# Nanobody mutations against an archaeal Gar1: reading a predicted interface

The target is Gar1 from a Hadesarchaea archaeon, possibly just one domain of it. Gar1 is a protein component of the H/ACA RNA-protein complexes, which modify RNA.

Target sequence: MREAARKPGGRMKRVGRLLHRTTRGLVARLEAPQKLGEPLLVRGKGEVGRIFDLFGPVSRPYALIRPRKGLGEEELASLLGKELYVEGGR

The site is mostly a greasy face built from strands, with Leu19, Val27, Phe52, Phe55, Tyr62 and Leu64 among its residues. Polar and charged groups sit among them: His20, Thr22, Arg24, Arg29 and Asp53. The loops add Leu36, Gly56 and Pro57.

The binder is a nanobody of 122 residues, and each chain is numbered sequentially from its first residue shown. Its binding loops are CDR1, CDR2 and CDR3.

Starting nanobody: QVQLQESGGGLVQAGGSLRLSCAASGNIFGINFMGWYRQAPGKERELVAGIVSGVIIEYADSVKGRFTISRDNAKNTVYLQMNSLKPEDTAVYYCAVHKLGQSSYGGGGYYWGQGTQVTVSS

Modelled complex:
Amino acid sequence: MREAARKPGGRMKRVGRLLHRTTRGLVARLEAPQKLGEPLLVRGKGEVGRIFDLFGPVSRPYALIRPRKGLGEEELASLLGKELYVEGGR
Amino acid sequence: QVQLQESGGGLVQAGGSLRLSCAASGNIFGINFMGWYRQAPGKERELVAGIVSGVIIEYADSVKGRFTISRDNAKNTVYLQMNSLKPEDTAVYYCAVHKLGQSSYGGGGYYWGQGTQVTVSS
């Protein structure tokens, strides 16, 4: 199924915010537990990466995110501070 | 496997200071988090301070400005300097280490220290 066929907005749930880049990936603080491998999205950019590691407090964990292939250095820098979303349903 | 050696707890009067230490040894490659949690009787274990990916420092709001976390990378040791201690800081303090690698699918576990008691008398 093509990703472009989904409508944004009501299908996306905000789950956190990107904090930093590190040599190990992007680090986010999340507002609720999430699953490893979960795709994370930024409004207007689609999927930016997937959760590789989860740690910290259970209710508000940190996530280490592996950026998807194809993001250049300027794109990665532009993601810092952005809100992160998951697909919430249909 | 990671071994953790904690030290530095004890009894102190309110307003005093303590410094906790936690040294990680063994298979230490891929450590992604080192820090401290605490648990008071009847309460849930809570994050106090941590160093994420070696560079991001986080504190619980209740300790900001009073506690300082630091790391000696050569010794794989994390320290918690605890100043201006209050009775509500009384808890067992646990060193926590999270290691990249063996997958955290389903919620990665920490390696935990044995815990060290910090008691702050009023």

All the structures and binding results below were computed; none was measured in a laboratory.

## 1. His98→Trp

This CDR3 mutation replaced a modest, polar ring with a large aromatic one. The mutant was predicted to bind worse than the starting design, which therefore remained the best design so far. The model had no reliable placement for either version on Gar1, so no contact explains the result.

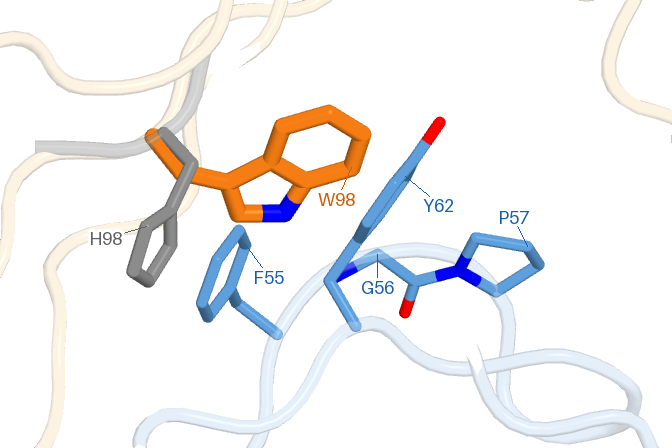
Close-up of His98→Trp, with the old binder laid onto the new pose: old side chain gray, new one orange, and target residues Phe55, Gly56, Pro57 and Tyr62 blue. Each close-up shows one of several predicted models, with close polar atoms joined by dashes; only those that persist from model to model count as bonds in the text.

## 2. His98→Tyr + Gly106→Arg

Both mutations were in CDR3, one giving position 98 a phenol ring, the other putting a long, charged chain where there had been none. Against the start, this double mutant was predicted to bind worse, and it was dropped. Again neither version had a trustworthy pose, and the two changes can't be separated.

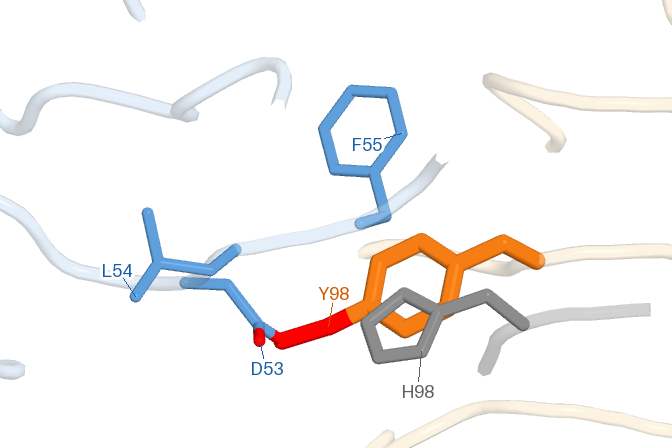
Close-up of His98→Tyr beside target residues Asp53, Leu54 and Phe55.

## 3. Asn32→Phe

Here a polar CDR1 side chain became an aromatic, greasy one. The mutant was predicted to bind far better than the start and became the best design so far. Asn32 had no dependable contacts to compare, but Phe32 was modelled against Arg24, Val27, Phe55 and Leu64 of the target. The likely reason is that a large hydrophobic ring suits this largely nonpolar patch better than an amide does.

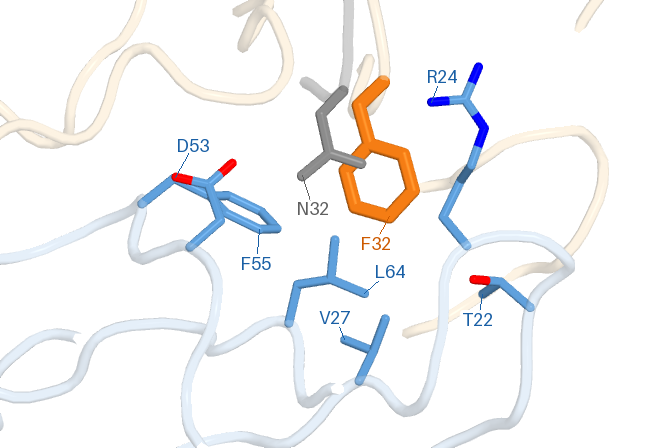
Close-up of Asn32→Phe with target residues Thr22, Arg24, Val27, Asp53, Phe55 and Leu64.

## 4. His98→Arg

With Phe32 in place, position 98 was changed again, this time to a flexible, positively charged residue. The mutant was predicted to bind far worse, so His98 stayed. In the best design so far, His98 hydrogen-bonded to the target's Asp53 and lay against Phe55. One might hope that arginine would pair with Asp53, but the model found no reliable pose. Arginine has no aromatic ring to offer Phe55, which may be part of the cost.

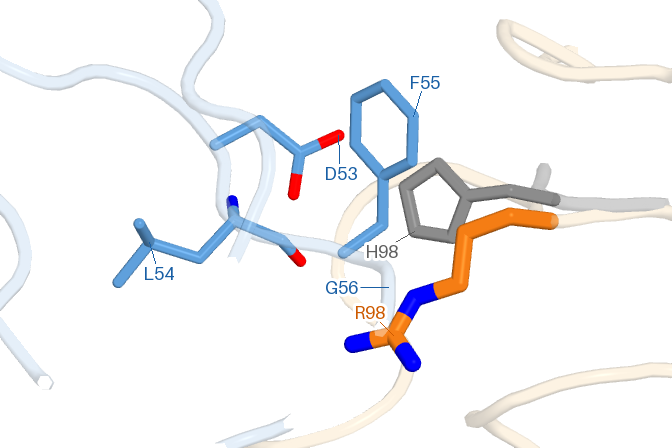
Close-up of His98→Arg, the mutant laid onto the earlier design's pose, with target residues Asp53, Leu54, Phe55 and Gly56.

## 5. Val52→Ile

This was a small enlargement of a hydrophobic CDR2 side chain. The mutant was predicted to bind better than the best design so far and took its place. Val52 had touched only Thr22 of the target, whereas Ile52 reached Val27, Phe55 and Tyr62. The extra carbon probably helped fill this greasy pocket. Neighbors rearranged too: Ser53 took up the contact with Thr22, and Glu58 gained a hydrogen bond to His20, while Val55 and Ile57 let go of His20.

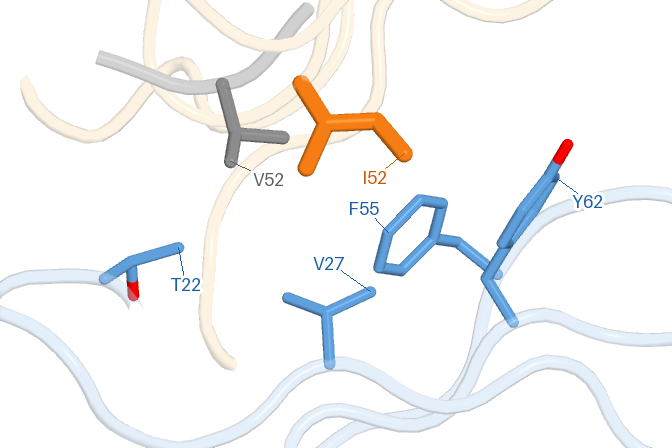
Close-up of Val52→Ile with target residues Thr22, Val27, Phe55 and Tyr62.

## 6. His98→Trp

The mutation from the first trial was tried again, now alongside Phe32 and Ile52. This time the mutant was predicted to bind better, and Trp98 was carried forward. His98's hydrogen bond to Asp53 was lost, yet Trp98 still lay against Asp53 and Phe55. Its broader aromatic surface may have more than repaid the lost bond. The binder also shifted, and Glu58 exchanged its hydrogen bond with His20 for a salt bridge with the target's Arg29, so the gain may not belong to the tryptophan contacts alone.

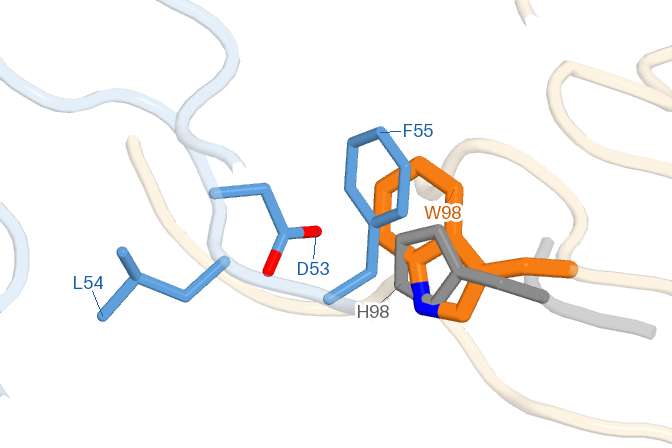
Close-up of His98→Trp with target residues Asp53, Leu54 and Phe55.

## 7. Glu58→Tyr

This CDR2 mutation traded a negative charge for a neutral aromatic ring. The mutant was predicted to bind far worse and was set aside. Glu58 had formed a salt bridge with Arg29 and had both hydrogen-bonded to and rested against Tyr62. Tyrosine can't supply the negative charge Arg29 was paired with, a plausible cause of the loss, although the mutant had no dependable pose to confirm it.

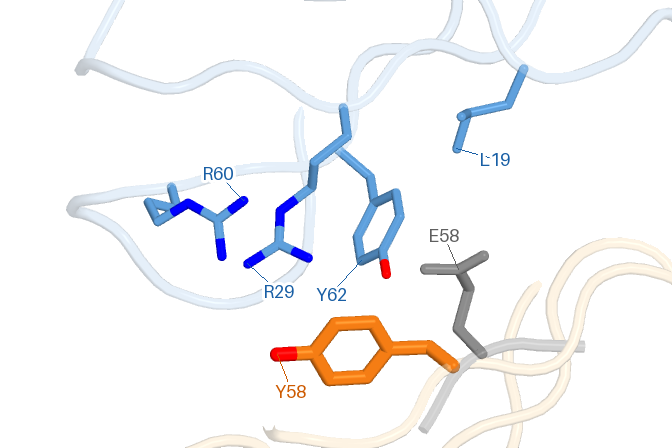
Close-up of Glu58→Tyr with target residues Leu19, Arg29, Arg60 and Tyr62.

## 8. Ile52→Thr + Ser104→Tyr

The first mutation made a buried CDR2 contact more polar; the second enlarged a CDR3 residue. Together they were predicted to bind far worse, leaving the best design so far unchanged. Ile52 had been touching Val27, Phe55 and Tyr62, while Ser104 had only marginal contact with Phe52 and Arg66. Losing greasy surface at position 52 is the likelier problem, but this pair can't prove it, and the mutant's pose was unreliable.

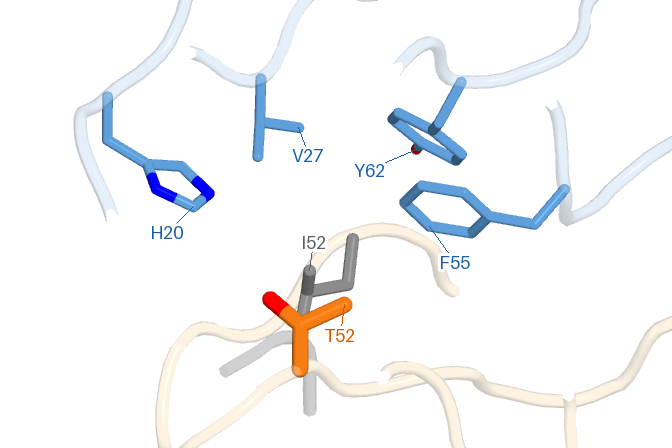
Close-up of Ile52→Thr with target residues His20, Val27, Phe55 and Tyr62.

## 9. Gly106→Arg

This CDR3 mutation, seen earlier as half of a pair, was now made alone. The mutant was predicted to bind far worse. Gly106 had joined its backbone to that of the target's Phe52 through a hydrogen bond, and Arg106 kept no lasting contact with the target. A bulky, charged side chain probably doesn't fit where the backbone comes this close.

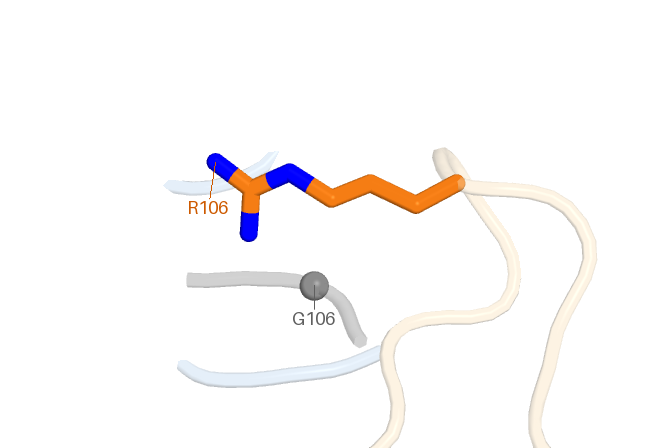
Close-up of Gly106→Arg, the old binder laid onto the new pose, with no target residue close enough to be drawn.

## 10. Gly107→Leu

Next door, a glycine was replaced by a sizeable hydrophobic residue. The mutant was predicted to bind far worse, so Gly107 was kept. Gly107 itself had only grazed Asp53, but the damage spread: the Gly106 backbone bond to Phe52 disappeared, as did Phe32's contact with Thr22 and Leu47's with Pro57. Tyr105 found Leu54 and Val58 instead, which evidently didn't compensate. The added bulk probably disturbed the loop.

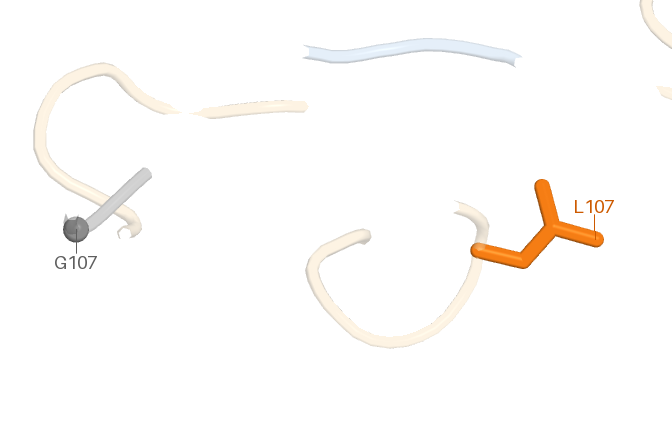
Close-up of Gly107→Leu, the old binder laid onto the new pose, with no target residue close enough to be drawn.

## 11. Ile52→Val

This mutation restored the starting residue at position 52, in a design that now carried Phe32 and Trp98. The mutant was predicted to bind far worse. Val52 kept Phe55 but lost Val27 and Tyr62, and a new contact between Val55 and His20 didn't make up for it. The shorter side chain presumably leaves part of the pocket unfilled, in line with the gain when isoleucine first went in.

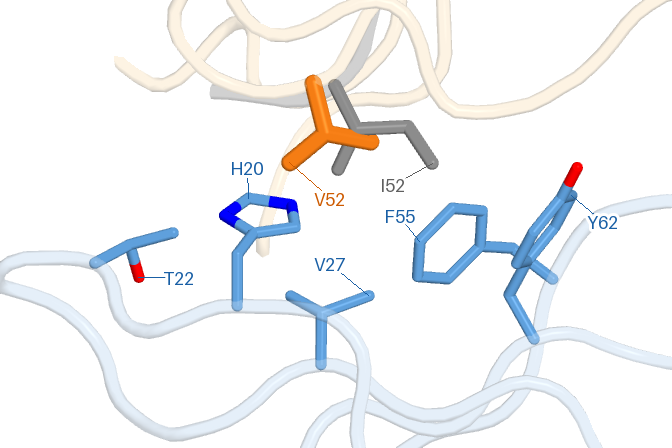
Close-up of Ile52→Val with target residues His20, Thr22, Val27, Phe55 and Tyr62.

## 12. Ser53→Pro

A small polar CDR2 residue became a rigid, cyclic one. The mutant was predicted to bind far worse and was discarded. Ser53's contact with Thr22 vanished, the binder shifted, and Phe32 lost both Thr22 and Val27, while Ile52 also lost Val27. New contacts from Val55, Ile57 and Tyr110 didn't offset this. The contacts show what was lost, but not why proline caused it.

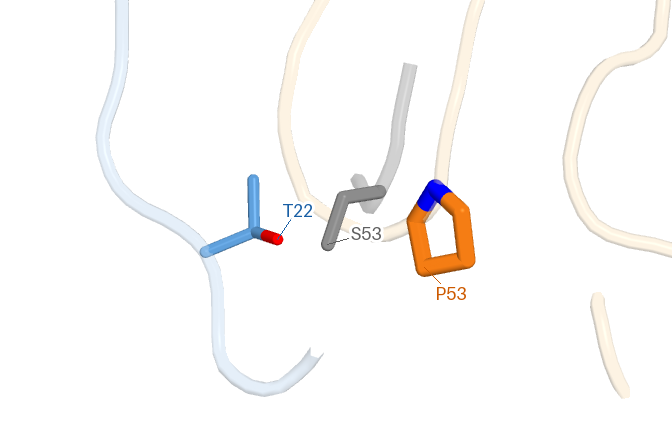
Close-up of Ser53→Pro with target residue Thr22.

## 13. Ile52→Phe + Ser53→Tyr

Two neighboring CDR2 residues were swapped for large aromatics. The double mutant was predicted to bind far worse than the best design so far. Ile52 had been filling the space by Val27, Phe55 and Tyr62, and Ser53 had been touching Thr22. Two rings may simply be too big here, but the mutant had no reliable pose, and neither mutation can be blamed separately.

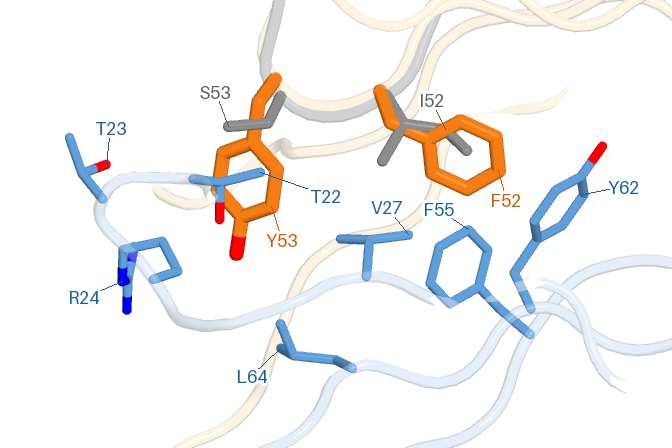
Close-up of Ile52→Phe + Ser53→Tyr, the mutant laid onto the earlier design's pose, with target residues Thr22, Thr23, Arg24, Val27, Phe55, Tyr62 and Leu64.

## 14. Ser53→Ala + Tyr105→Met

One mutation removed a hydroxyl in CDR2; the other replaced a CDR3 aromatic with a flexible, greasy chain. The pair was predicted to bind better, and both changes entered the best design so far. Ala53 still touched Thr22. Met105 kept Tyr105's contacts with Leu36 and Phe52 and added Gly37. Both new residues are less polar, which may suit these surfaces, but the trial doesn't show which one helped.

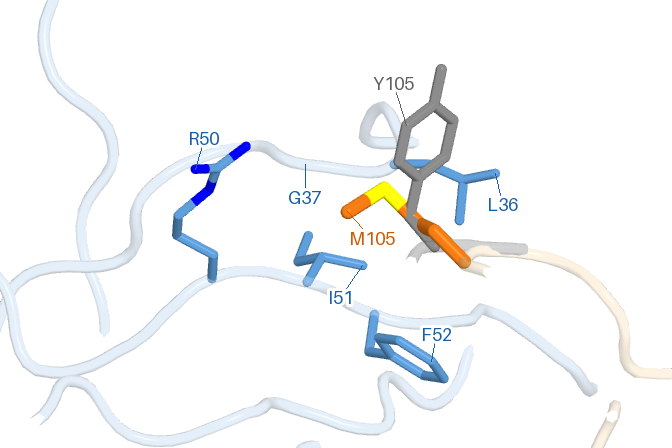
Close-up of Tyr105→Met with target residues Leu36, Gly37, Arg50, Ile51 and Phe52.

## 15. Gly106→Ser

This was a much gentler test of position 106, adding only a small polar side chain. Even so, the mutant was predicted to bind worse, and Gly106 stayed. The backbone bond to Phe52 was lost, and neighboring Met105 came away from Leu36, Gly37 and Phe52. Since both serine and arginine failed here on their own, there is probably little room for any side chain.

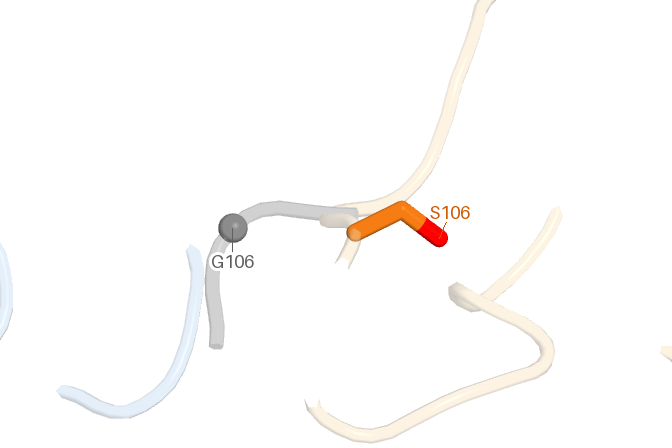
Close-up of Gly106→Ser, the old binder laid onto the new pose, with no target residue close enough to be drawn.

## 16. Met105→Gly + Gly108→Glu

This CDR3 pair stripped away one side chain and added a charged one. It was predicted to bind far worse. Gly105 merely grazed Val58, having lost Met105's contacts with Leu36, Gly37 and Phe52. Glu108 lost the hydrogen bond that Gly108's backbone had made to Asp53, and the Glu58 salt bridge with Arg29 went too. A negative charge near Asp53 is a poor match on paper, but the two mutations' effects can't be divided.

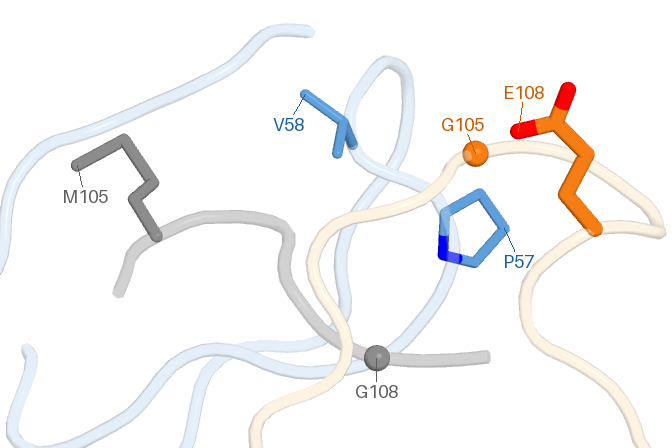
Close-up of Met105→Gly + Gly108→Glu, the old binder laid onto the new pose, with target residues Pro57 and Val58.

## 17. Ile56→Asp + Gly107→Val

A greasy CDR2 residue became negatively charged, and a CDR3 glycine gained a branched side chain. The double mutant was predicted to bind far worse. Ile56 had nestled against Leu19, His20 and Val27, and Gly107's backbone had hydrogen-bonded to Asp53. A charge facing Leu19 and Val27 is an likely liability, but valine at 107 may share the blame, and the mutant's pose was unreliable.

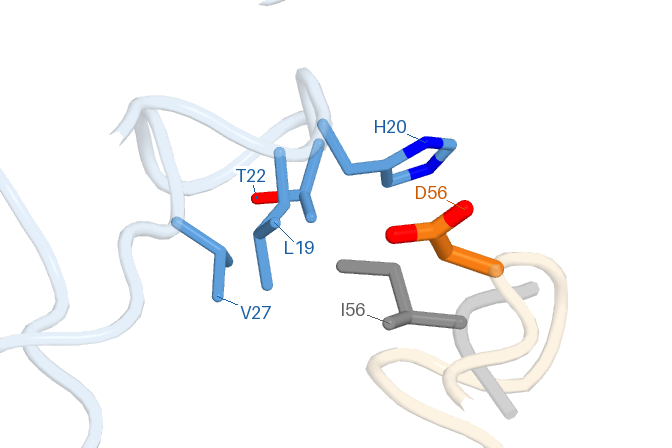
Close-up of Ile56→Asp with target residues Leu19, His20, Thr22 and Val27.

## 18. Gly106→Tyr + Tyr110→Arg

Here a ring was added at one CDR3 position and removed at another. The result was predicted to bind far worse than the best design so far. Gly106 had supplied its backbone bond to Phe52, while Tyr110 had lain against Phe55 and hydrogen-bonded to the backbone of Gly56. No dependable pose emerged, so the losses can't be assigned to one mutation, though bulk at 106 had already failed alone.

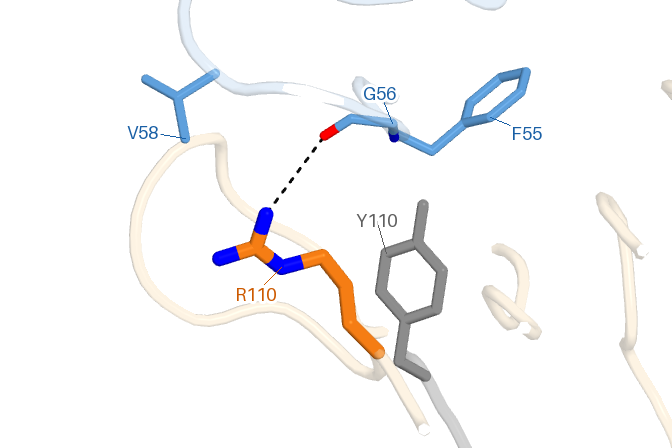
Close-up of Tyr110→Arg with target residues Phe55, Gly56 and Val58.

## 19. Tyr110→Glu

Position 110 was then changed alone, from an aromatic ring to a negative charge. The mutant was predicted to bind far worse. Glu110 only brushed Gly56, losing both the contact with Phe55 and the hydrogen bond to Gly56's backbone. The binder shifted, and Met105 lost Gly37 and Phe52. Glutamate has no ring to set against Phe55, a probable part of the cost.

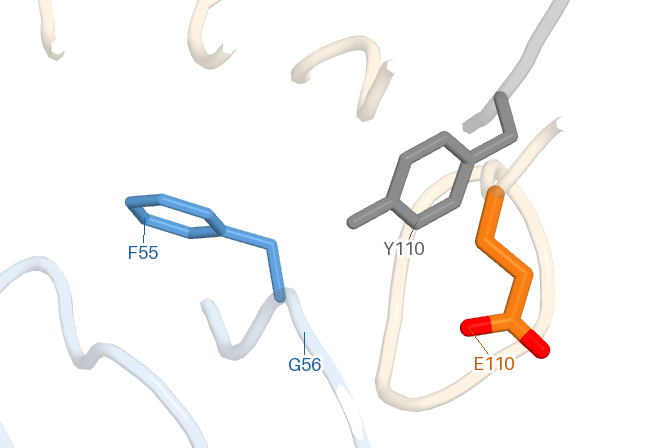
Close-up of Tyr110→Glu with target residues Phe55 and Gly56.

The overall best was therefore the mutant from trial 14, carrying Asn32→Phe, Val52→Ile, Ser53→Ala, His98→Trp and Tyr105→Met. It was predicted to bind far better than the start, with a confidently modelled interface.

Final nanobody: QVQLQESGGGLVQAGGSLRLSCAASGNIFGIFFMGWYRQAPGKERELVAGIIAGVIIEYADSVKGRFTISRDNAKNTVYLQMNSLKPEDTAVYYCAVWKLGQSSMGGGGYYWGQGTQVTVSS

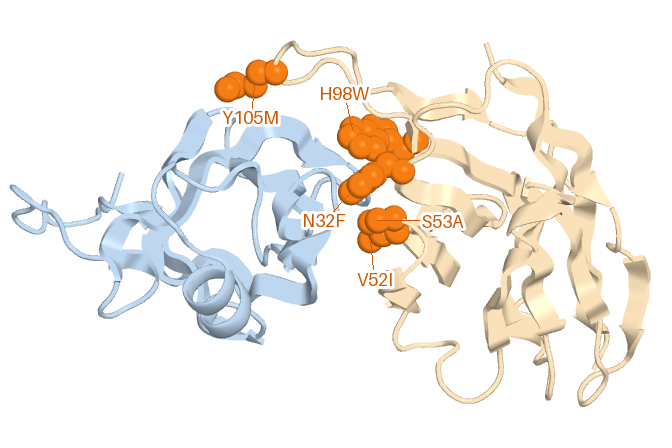
The whole final complex, with the target pale blue, the binder pale orange, and side chains that differ from the start shown as orange spheres.

## What this target wants from a binder

The predictions favor greasy side chains of the right size over the central patch. Phe32 covers Arg24, Val27, Phe55 and Leu64. Position 52 wants isoleucine: valine was predicted to be worse, and threonine and phenylalanine failed only in pairs. Ile56, against Leu19, His20 and Val27, looks best left hydrophobic, though aspartate was tried only with a second mutation. At position 53, small alanine or serine is favored over proline.

Aromatic rings suit the area around Phe55. Trp98 was favored once Phe32 and Ile52 were present, but not in the starting design, so the same mutation can change value with its background. Arginine at 98 was strongly disfavored. Tyr110 adds a hydrogen bond to Gly56's backbone, and glutamate couldn't replace it.

Charge helps where it has a partner: Glu58 pairs with Arg29, and tyrosine there was predicted to be far worse. Met105 suits the surface around Leu36, Gly37 and Phe52, though its own share of the gain remains unproven.

Finally, the predictions favor leaving the CDR3 glycines alone. Gly106, Gly107 and Gly108 meet the target through their backbones. Side chains at 106 and 107 were disfavored even as single mutations, while the evidence at 108 comes only from a pair.